Scientist: The target is a VRR-NUC domain-containing protein from Rhodoplanes serenus.

Its sequence is: MTARRSAMSETTMQQHVVKLLEAYGRPDIEWHHVPNGEHRAPRTAGRLKTLGTHAGVADLMLTIDGRSYAVELKTVTGRQSAAQQRWQERFERAGGLYFVARGLDQAIAVLTGIGAFRAGITIISAPDGSGVRTRLGAEAPAATRSPRAAGVPA

The starting minibinder is: MRHVLLVYEKASPAIPKDFKKQMTKYLKENDASDKEIKKYAKKLKKKLQKKYKQNFPVEVVIMYD

Co-folded model of the target and the binder:
């Protein structure tokens, strides 16, 4: 019959993250969206590759207090592609801090933890009651990195 | 589906925790419209400010799937 698309899409999530950063973001940080995963004509894709476009770059890049952050936005069930995993590895080796956020709540938590929002602002979700497993279910597997970056580990 | 975000500036932990708990219960028990959610949040804000004798300038932001 019909499979409902009840989960927030990556595009919609990105739009909401942008609205939150515009409304509550620190004025002294840089952030931008990296357009990935869009269909491109082969000629355009080839040209961008010669200009240094890399596969798997995270959806959101931020510079905060001299540190480089990458935030990969995923649906609640989404997974990194192989290209994204390879890029994460290169980014972290270069000294960047990489996070995966599955769903809007994790995206807010990551952005809060890395200091993207103005001081004194707290954004919390009243958990929607739509899922019976809205509690502390499966967590991100890797160990949490810096206490200052109290975001969700990748 | 929608996400109800509670945005507030620095407050003692007790009042936002209580606010979130009651807002969560309300959302779970009611199929409320955006207008009804904002109206309830306004009433709850007044109730908890009186209970804790503390200002709590909370903003409710609603975002959709």
């Amino acid at each position: 019959m019909t499979a409902r698309r009840s989960a927030m899409s990556e595009t919609t999530m990105q739009q909401h993250v942008v609205k939150l950063l515009e409304a509550y973001g620190r004025p002294d940080i840089e952030w931008h969206h990296v357009p990935n995963g869009e269909h491109r004509a082969p000629r355009t894709a080839g040209r961008l590759k010669t200009l240094g476009t890399h596969a798997g770059v995270a959806d959101l890049m931020l510079t905060i207090d001299g540190r480089s952050y990458a935030v990969e936005l995923k649906t609640v069930t989404g997974r990194q592609s192989a290209a994204q995993q390879r890029w994460q590895e290169r980014f972290e080796r270069a000294g960047g801090l990489y996070f995966v956020a599955r769903g809007l709540d994790q995206a807010i938590a990551v952005l809060t933890g890395i200091g993207a929002f103005r001081a004194g602002i707290t954004i919390i979700s009243a958990p929607d009651g739509s899922g019976v497993r809205t509690r502390l279910g499966a967590e991100a597997p890797a160990a949490t990195r810096s206490p200052r970056a109290a975001g969700v580990p990748a | 589906m929608r996400h109800v975000l509670l945005v507030y500036e620095k407050a003692s932990p007790a009042i936002p925790k209580d606010f979130k708990k009651q807002m969560t219960k309300y959302l779970k028990e009611n199929d409320a419209s955006d207008k009804e959610i904002k109206k309830y949040a306004k009433k709850l804000k007044k109730k908890l400010q009186k209970k804790y004798k503390q200002n709590f300038p909370v903003e409710v932001v609603i975002m959709y799937d």

Colleague: All structures and binding outcomes here are computed predictions, not measurements.

Scientist: What does V7W do in the binder's first strand?

Colleague: Predicted affinity is lower, so the starting design remains the incumbent. V7 rests against target Y24 and I123, whereas the tryptophan variant cannot be placed reliably on the target. A large double ring probably crowds a space that suits a small, branched side chain.

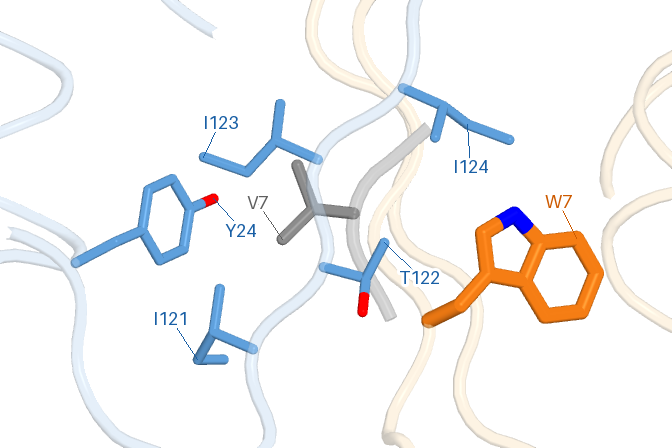
V7W is laid onto the earlier pose, with the old side chain gray, the new one orange, and target Y24 and I121 through I124 blue. Only one of the repeated predictions is pictured each time, with dashes for its possible hydrogen bonds; the text follows the consensus of the predictions, so the two can differ.

Scientist: And M63Y+D65N, in the second strand and the tail after it?

Colleague: The predicted effect is strongly negative. In the incumbent, M63 lies against target helix residues H16 and L20, and D65 touches target S6 and M8. The variant has no dependable binding arrangement. A rigid ring may fit the helix less well than flexible methionine, but the tail also loses a charge, so the cause is unresolved.

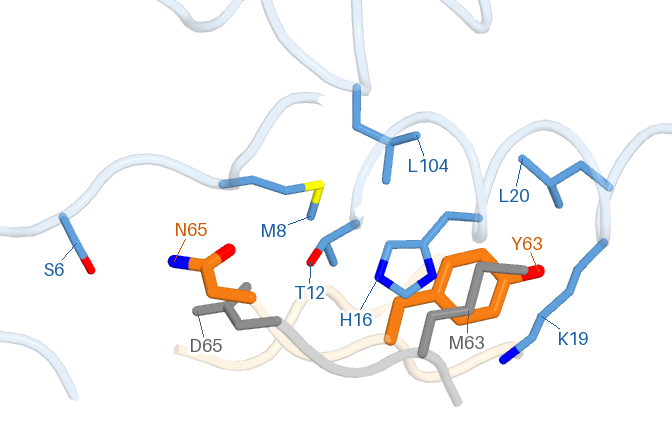
M63Y+D65N is shown with target residues including S6, M8, H16 and L20.

Scientist: What about M1Q, at the binder's N-terminus?

Colleague: Predicted affinity is higher, and this variant becomes the incumbent. M1 only grazes target S6, D128 and S130, while Q1 grazes just S6. A polar amide may suit this peripheral position better than a hydrophobic side chain, though such faint contacts do not explain the gain.

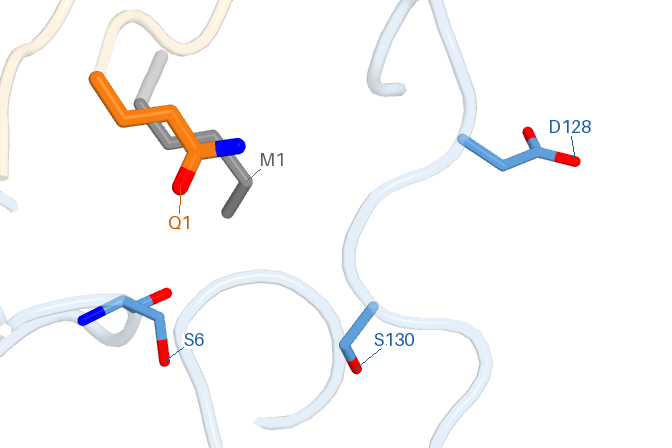
M1Q is shown with target S6, D128 and S130.

Scientist: How does L5V+E59Y fare, with a mutation in each strand?

Colleague: It is predicted to destabilize the complex greatly. Binder L5 nestles among target L20, I108, I123 and S125, and binder E59 hydrogen-bonds to target Y24. With both changed, the binder's placement becomes uncertain. Valine may be too short for that largely hydrophobic pocket, and tyrosine may be a poor substitute for the carboxylate.

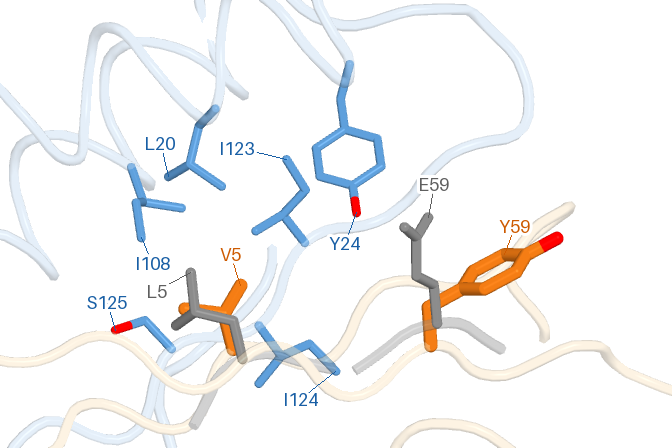
L5V+E59Y is shown with target residues including L20, Y24, I108 and I123.

Scientist: What happens with L5E+K10A, in the first strand and the following loop?

Colleague: Predicted affinity is far lower, and no reliable complex emerges. Glutamate would bring a charge into the pocket L5 occupies, which is usually costly. Binder K10 bonds to target G120 through the backbone, something alanine could also do, so L5E is the likelier cause, although it is not isolated.

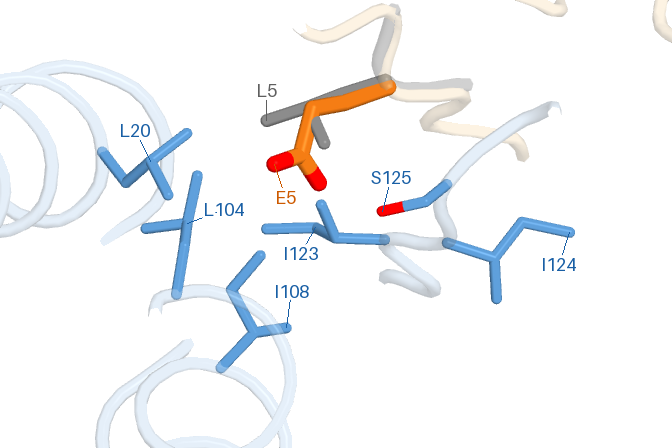
L5E is laid onto the earlier pose, with target residues including L20, I108 and I123.

Scientist: And L27S, in the binder's first helix?

Colleague: This has a large negative predicted effect. Leucine's contact with target P127 gives way to a serine hydrogen bond to target D128. Binder R2 replaces binder K20 as D128's salt-bridge partner, and binder L6 loses its side-chain contact with target I124. The new polar interactions apparently cannot make up for the lost hydrophobic packing.

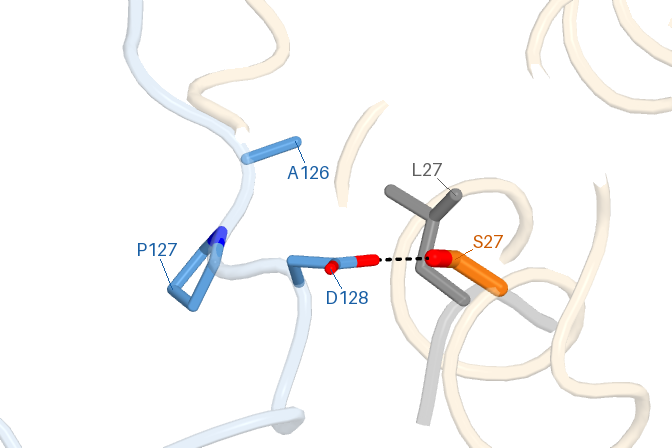
L27S is shown with target A126, P127 and D128.

Scientist: What does L5I+D65N give?

Colleague: Much lower predicted affinity. I5 touches only target S125, giving up leucine's contacts with L20, I108 and I123. Binder N65 keeps target M8 and adds a hydrogen bond to the target's S6 backbone, while binder K20 loses its salt bridge. Isoleucine matches leucine's size but branches nearer the backbone, so shape may matter in this pocket, though D65N could contribute too.

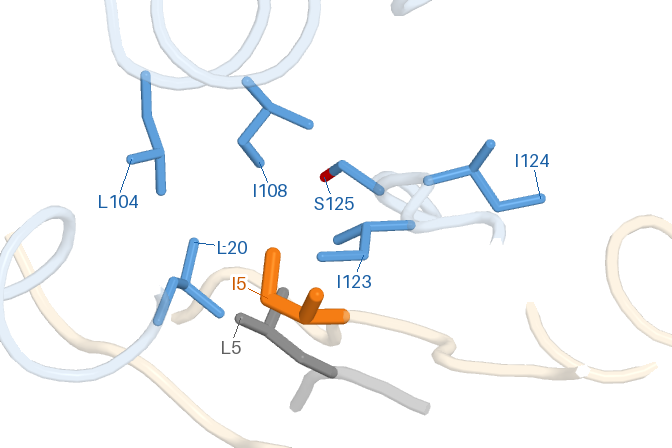
L5I is shown with target residues including L20, I108, I123 and S125.

Scientist: How about Y8L+K45Q, in the first strand and second helix?

Colleague: The pair is predicted to stabilize the complex and joins M1Q in the incumbent. L8 keeps the backbone hydrogen bond to target T122 and the contact with I124, but no longer lies against T122. The binder shifts: its V7 reaches target I121, and its P16 meets T122 and I124. Meanwhile, its L6 leaves target A126 and its K20 loses the bridge to target D128. Position 45 makes no lasting contact in either form. The smaller leucine may let the binder settle differently, but neither mutation can be credited alone.

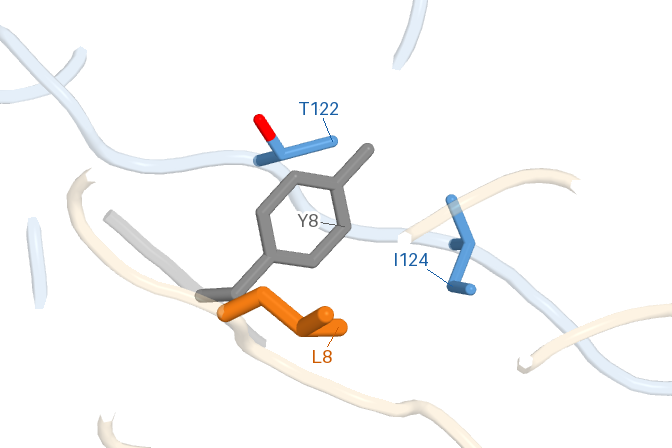
Y8L is shown with target T122 and I124, the old binder laid onto the new pose.

Scientist: What comes of V4W+T24Y, in the first strand and first helix?

Colleague: Predicted affinity is far lower. W4 retains the backbone bond to target A126 and spreads over A126, D128 and G129. The binder's new Y24 trades target P127 for I124, L136 and a hydrogen bond to the S125 backbone. As the binder moves, however, its P16 loses target I124, and its M23 and L27 lose target A126. The added bulk may displace the helix from a better position.

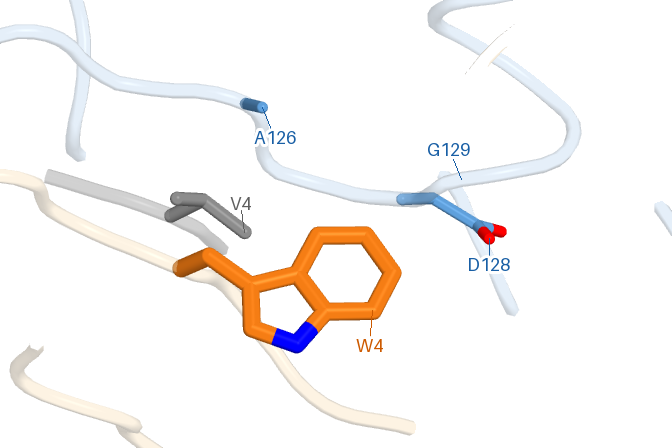
V4W is shown with target A126, D128 and G129.

Scientist: And L8G+M23A, in that same strand and helix?

Colleague: They are predicted to destabilize the complex severely. In the incumbent, L8 covers target I124 and M23 leans on target A126; the variant has no trustworthy placement. Both mutations remove hydrophobic surface, and glycine also tends to loosen a strand, so either could be responsible.

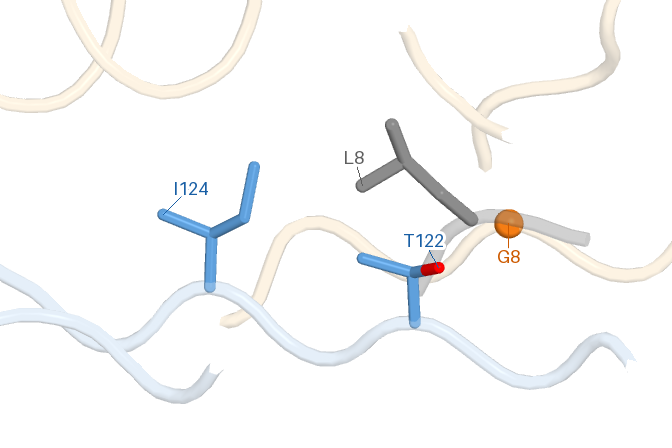
L8G is shown with target T122 and I124.

Scientist: What does L6Y do in the first strand?

Colleague: Predicted affinity is about the same, so the incumbent keeps leucine. Y6 preserves the backbone bond and packing with target I124 and adds A126. In the shifted complex, binder F19 meets I124 and binder K20 regains its salt bridge, while binder P16 and M23 lose I124 and A126, respectively. The gains and losses seem to cancel.

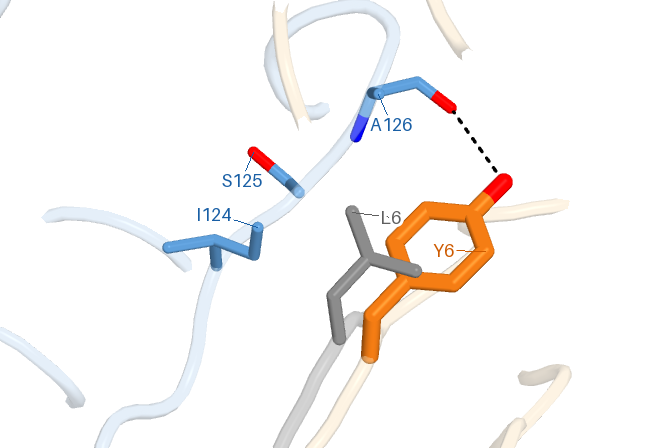
L6Y is shown with target I124, S125 and A126.

Scientist: How about N30S, in the loop after the first helix?

Colleague: The predicted effect is neutral, and it is not carried forward. N30 only brushes target S130, and serine has no steady partner. Although the binder shifts, this swap of small polar residues seems too peripheral to matter.

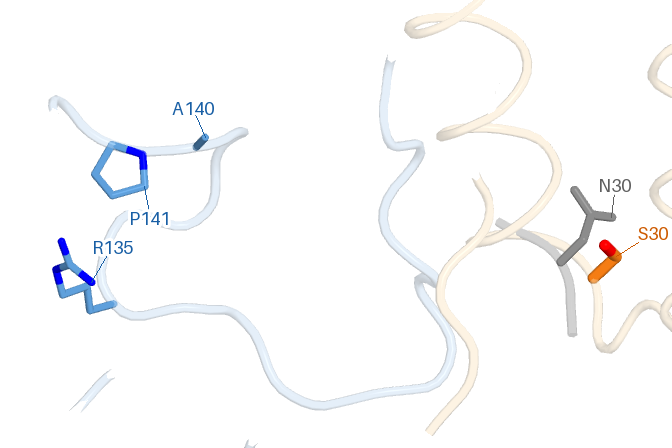
N30S is shown with target R135, A140 and P141.

Scientist: And P16H, within the first helix?

Colleague: Predicted affinity is essentially unchanged, so proline stays. The binder repositions, but histidine touches the same target residues, T122 and I124. Either ring appears able to cover this patch.

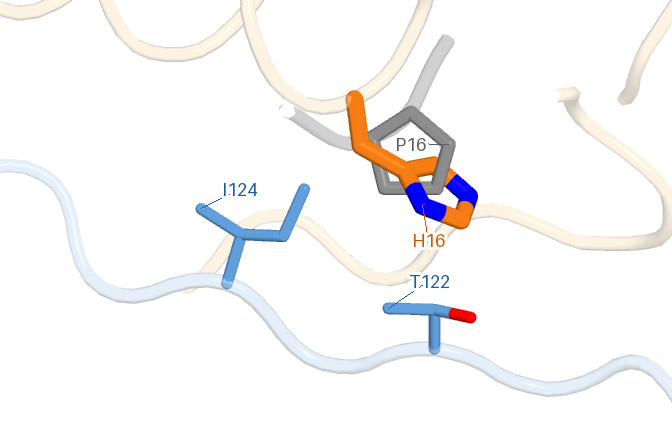
P16H is shown with target T122 and I124.

Scientist: What happens with L8F+P57G, one in each strand?

Colleague: The predicted effect is positive, and both enter the incumbent. Like leucine, F8 bonds to the backbone of target T122 and rests on I124. The binder shifts so that its L6 regains target A126, while its P16 leaves T122 and I124 and its L27 leaves A126. Neither residue at position 57 steadily touches the target. Phenylalanine may cover I124 better, or removing proline may relax the second strand; the contacts do not settle it.

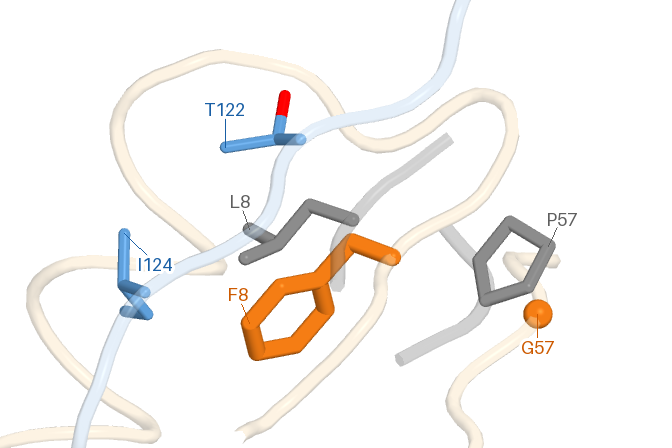
L8F+P57G is shown with target T122 and I124.

Scientist: How does V7I+E59Y compare?

Colleague: Its predicted affinity is much lower. I7 keeps target Y24 and I123 but loses I121, and Y59 offers no stable contact in place of glutamate's hydrogen bond to Y24. Binder P16 regains target T122, but binder L5, L6 and V61 lose target I123, A126 and Y24, respectively. Extra bulk at position 7, the missing hydrogen bond, or both may unsettle the surrounding fit.

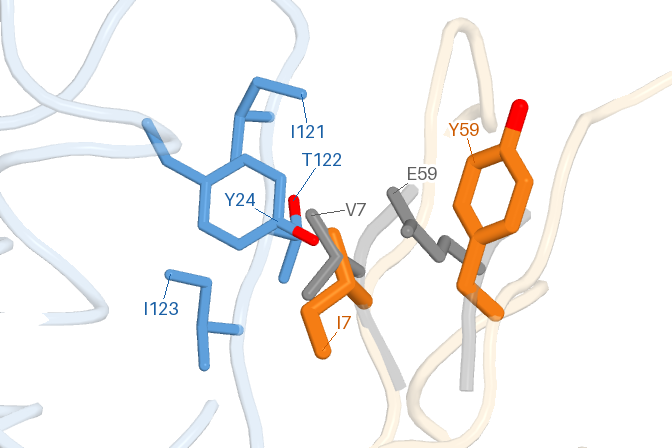
V7I+E59Y is shown with target Y24, I121, T122 and I123.

Scientist: What about F8N+M63L?

Colleague: That variant is predicted to destabilize the complex greatly, leaving its arrangement uncertain. Asparagine would put a small polar group where F8 covers target I124. Branched leucine may also fail to follow M63's path along target H16 and L20. The two effects cannot be separated here.

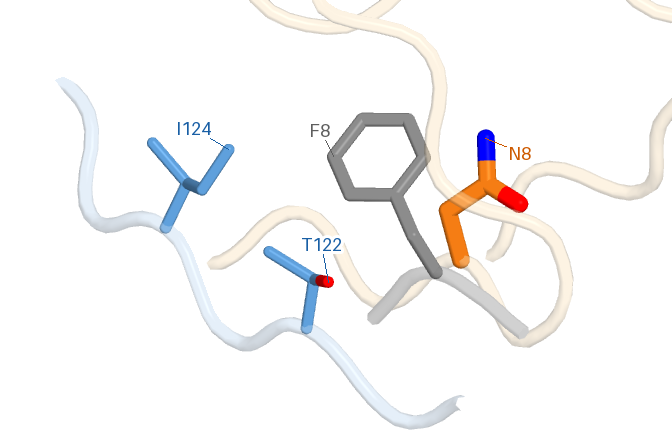
F8N is shown with target T122 and I124.

Scientist: And L5M+F8A, both in the first strand?

Colleague: The predicted effect is strongly negative. M5 keeps target I108 and I123 but exchanges L20 and S125 for L104. A8 holds the backbone bond to target T122 without reaching I124. Binder P16 gains T122, and binder L6 loses target A126. Backbone pairing seems insufficient without well-fitted side chains, though either mutation could dominate the loss.

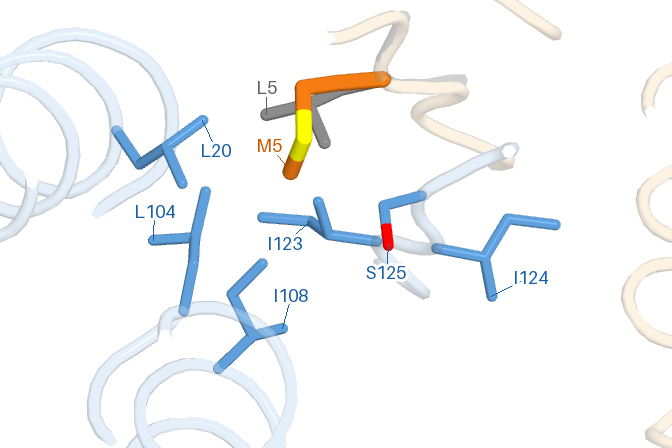
L5M is shown with target residues including L20, L104, I108 and I123.

Scientist: What does H3I+K28Y do, in the first strand and first helix?

Colleague: Predicted affinity stays roughly level, and the incumbent stands. I3 touches target M8 as histidine does. Where K28 has no regular partner, Y28 meets target R133, E139 and A140 and hydrogen-bonds to the backbones of A138 and E139. Binder P16 also gains target T122, and binder L27 forms a backbone hydrogen bond to target S130. The target's C-terminal stretch may be flexible, so the cost of ordering it could offset these additions.

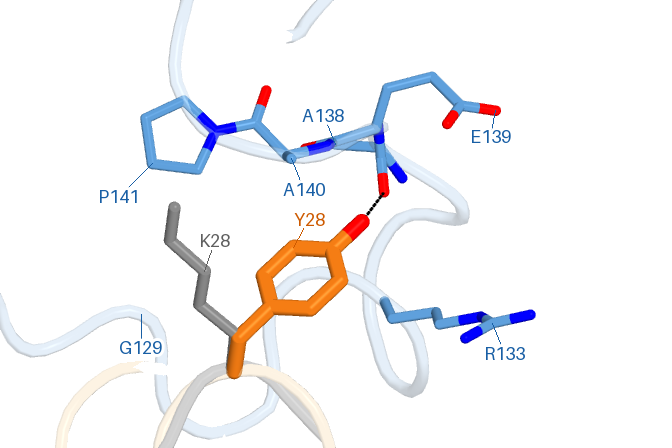
K28Y is shown with target residues including R133, A138, E139 and A140, the old binder laid onto the new pose.

Scientist: How does L5P fare?

Colleague: Predicted affinity is far lower, with no credible placement for the binder. Proline lacks leucine's reach toward target L20, I108 and I123, and it has no backbone amide hydrogen for strand pairing. It probably both empties the pocket and distorts the strand.

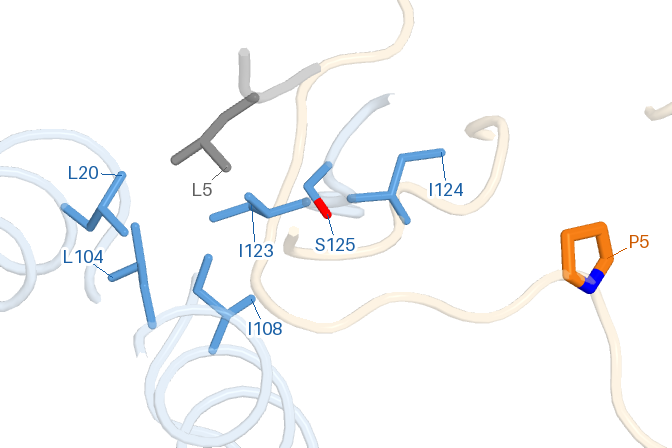
L5P is laid onto the earlier pose, with target residues including L20, I108, I123 and S125.

Scientist: Which design is best overall?

Colleague: The one carrying M1Q+Y8F+K45Q+P57G relative to the start. Its predicted affinity is far higher than the starting design's, and its interface is modelled with confidence.

Its sequence is: QRHVLLVFEKASPAIPKDFKKQMTKYLKENDASDKEIKKYAKKLQKKLQKKYKQNFGVEVVIMYD

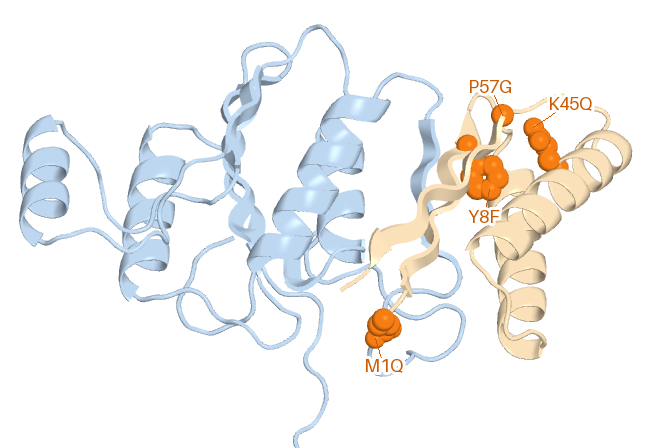
The final complex shows the target in pale blue and the binder in pale orange, with side chains that differ from the start as orange spheres.

Scientist: So what does this target want from a binder?

Colleague: The predictions favor a strand that pairs with the target's own, with backbone hydrogen bonds from binder positions 4, 6, 8 and 10 to target A126, I124, T122 and G120. On one face, they favor leucine at 5 for the target's L20, I108 and I123 pocket, and compact valine at 7 beside target Y24. On the other, target I124 is covered by leucine or tyrosine at 6 and a sizable hydrophobic residue at 8, phenylalanine in the best design.

Around that strand, they favor keeping binder L27 over serine. Binder E59 bonding to target Y24, and binder M63 lying on target H16 and L20, also look worth keeping, though that evidence comes only from paired mutations. The predictions argue against proline at 5 and tryptophan at 7 and, less directly, against charge or altered shape at 5 and tiny or small polar residues at 8. Extra contacts at the edges do not by themselves raise predicted affinity, so preserving the central strand's fit comes first.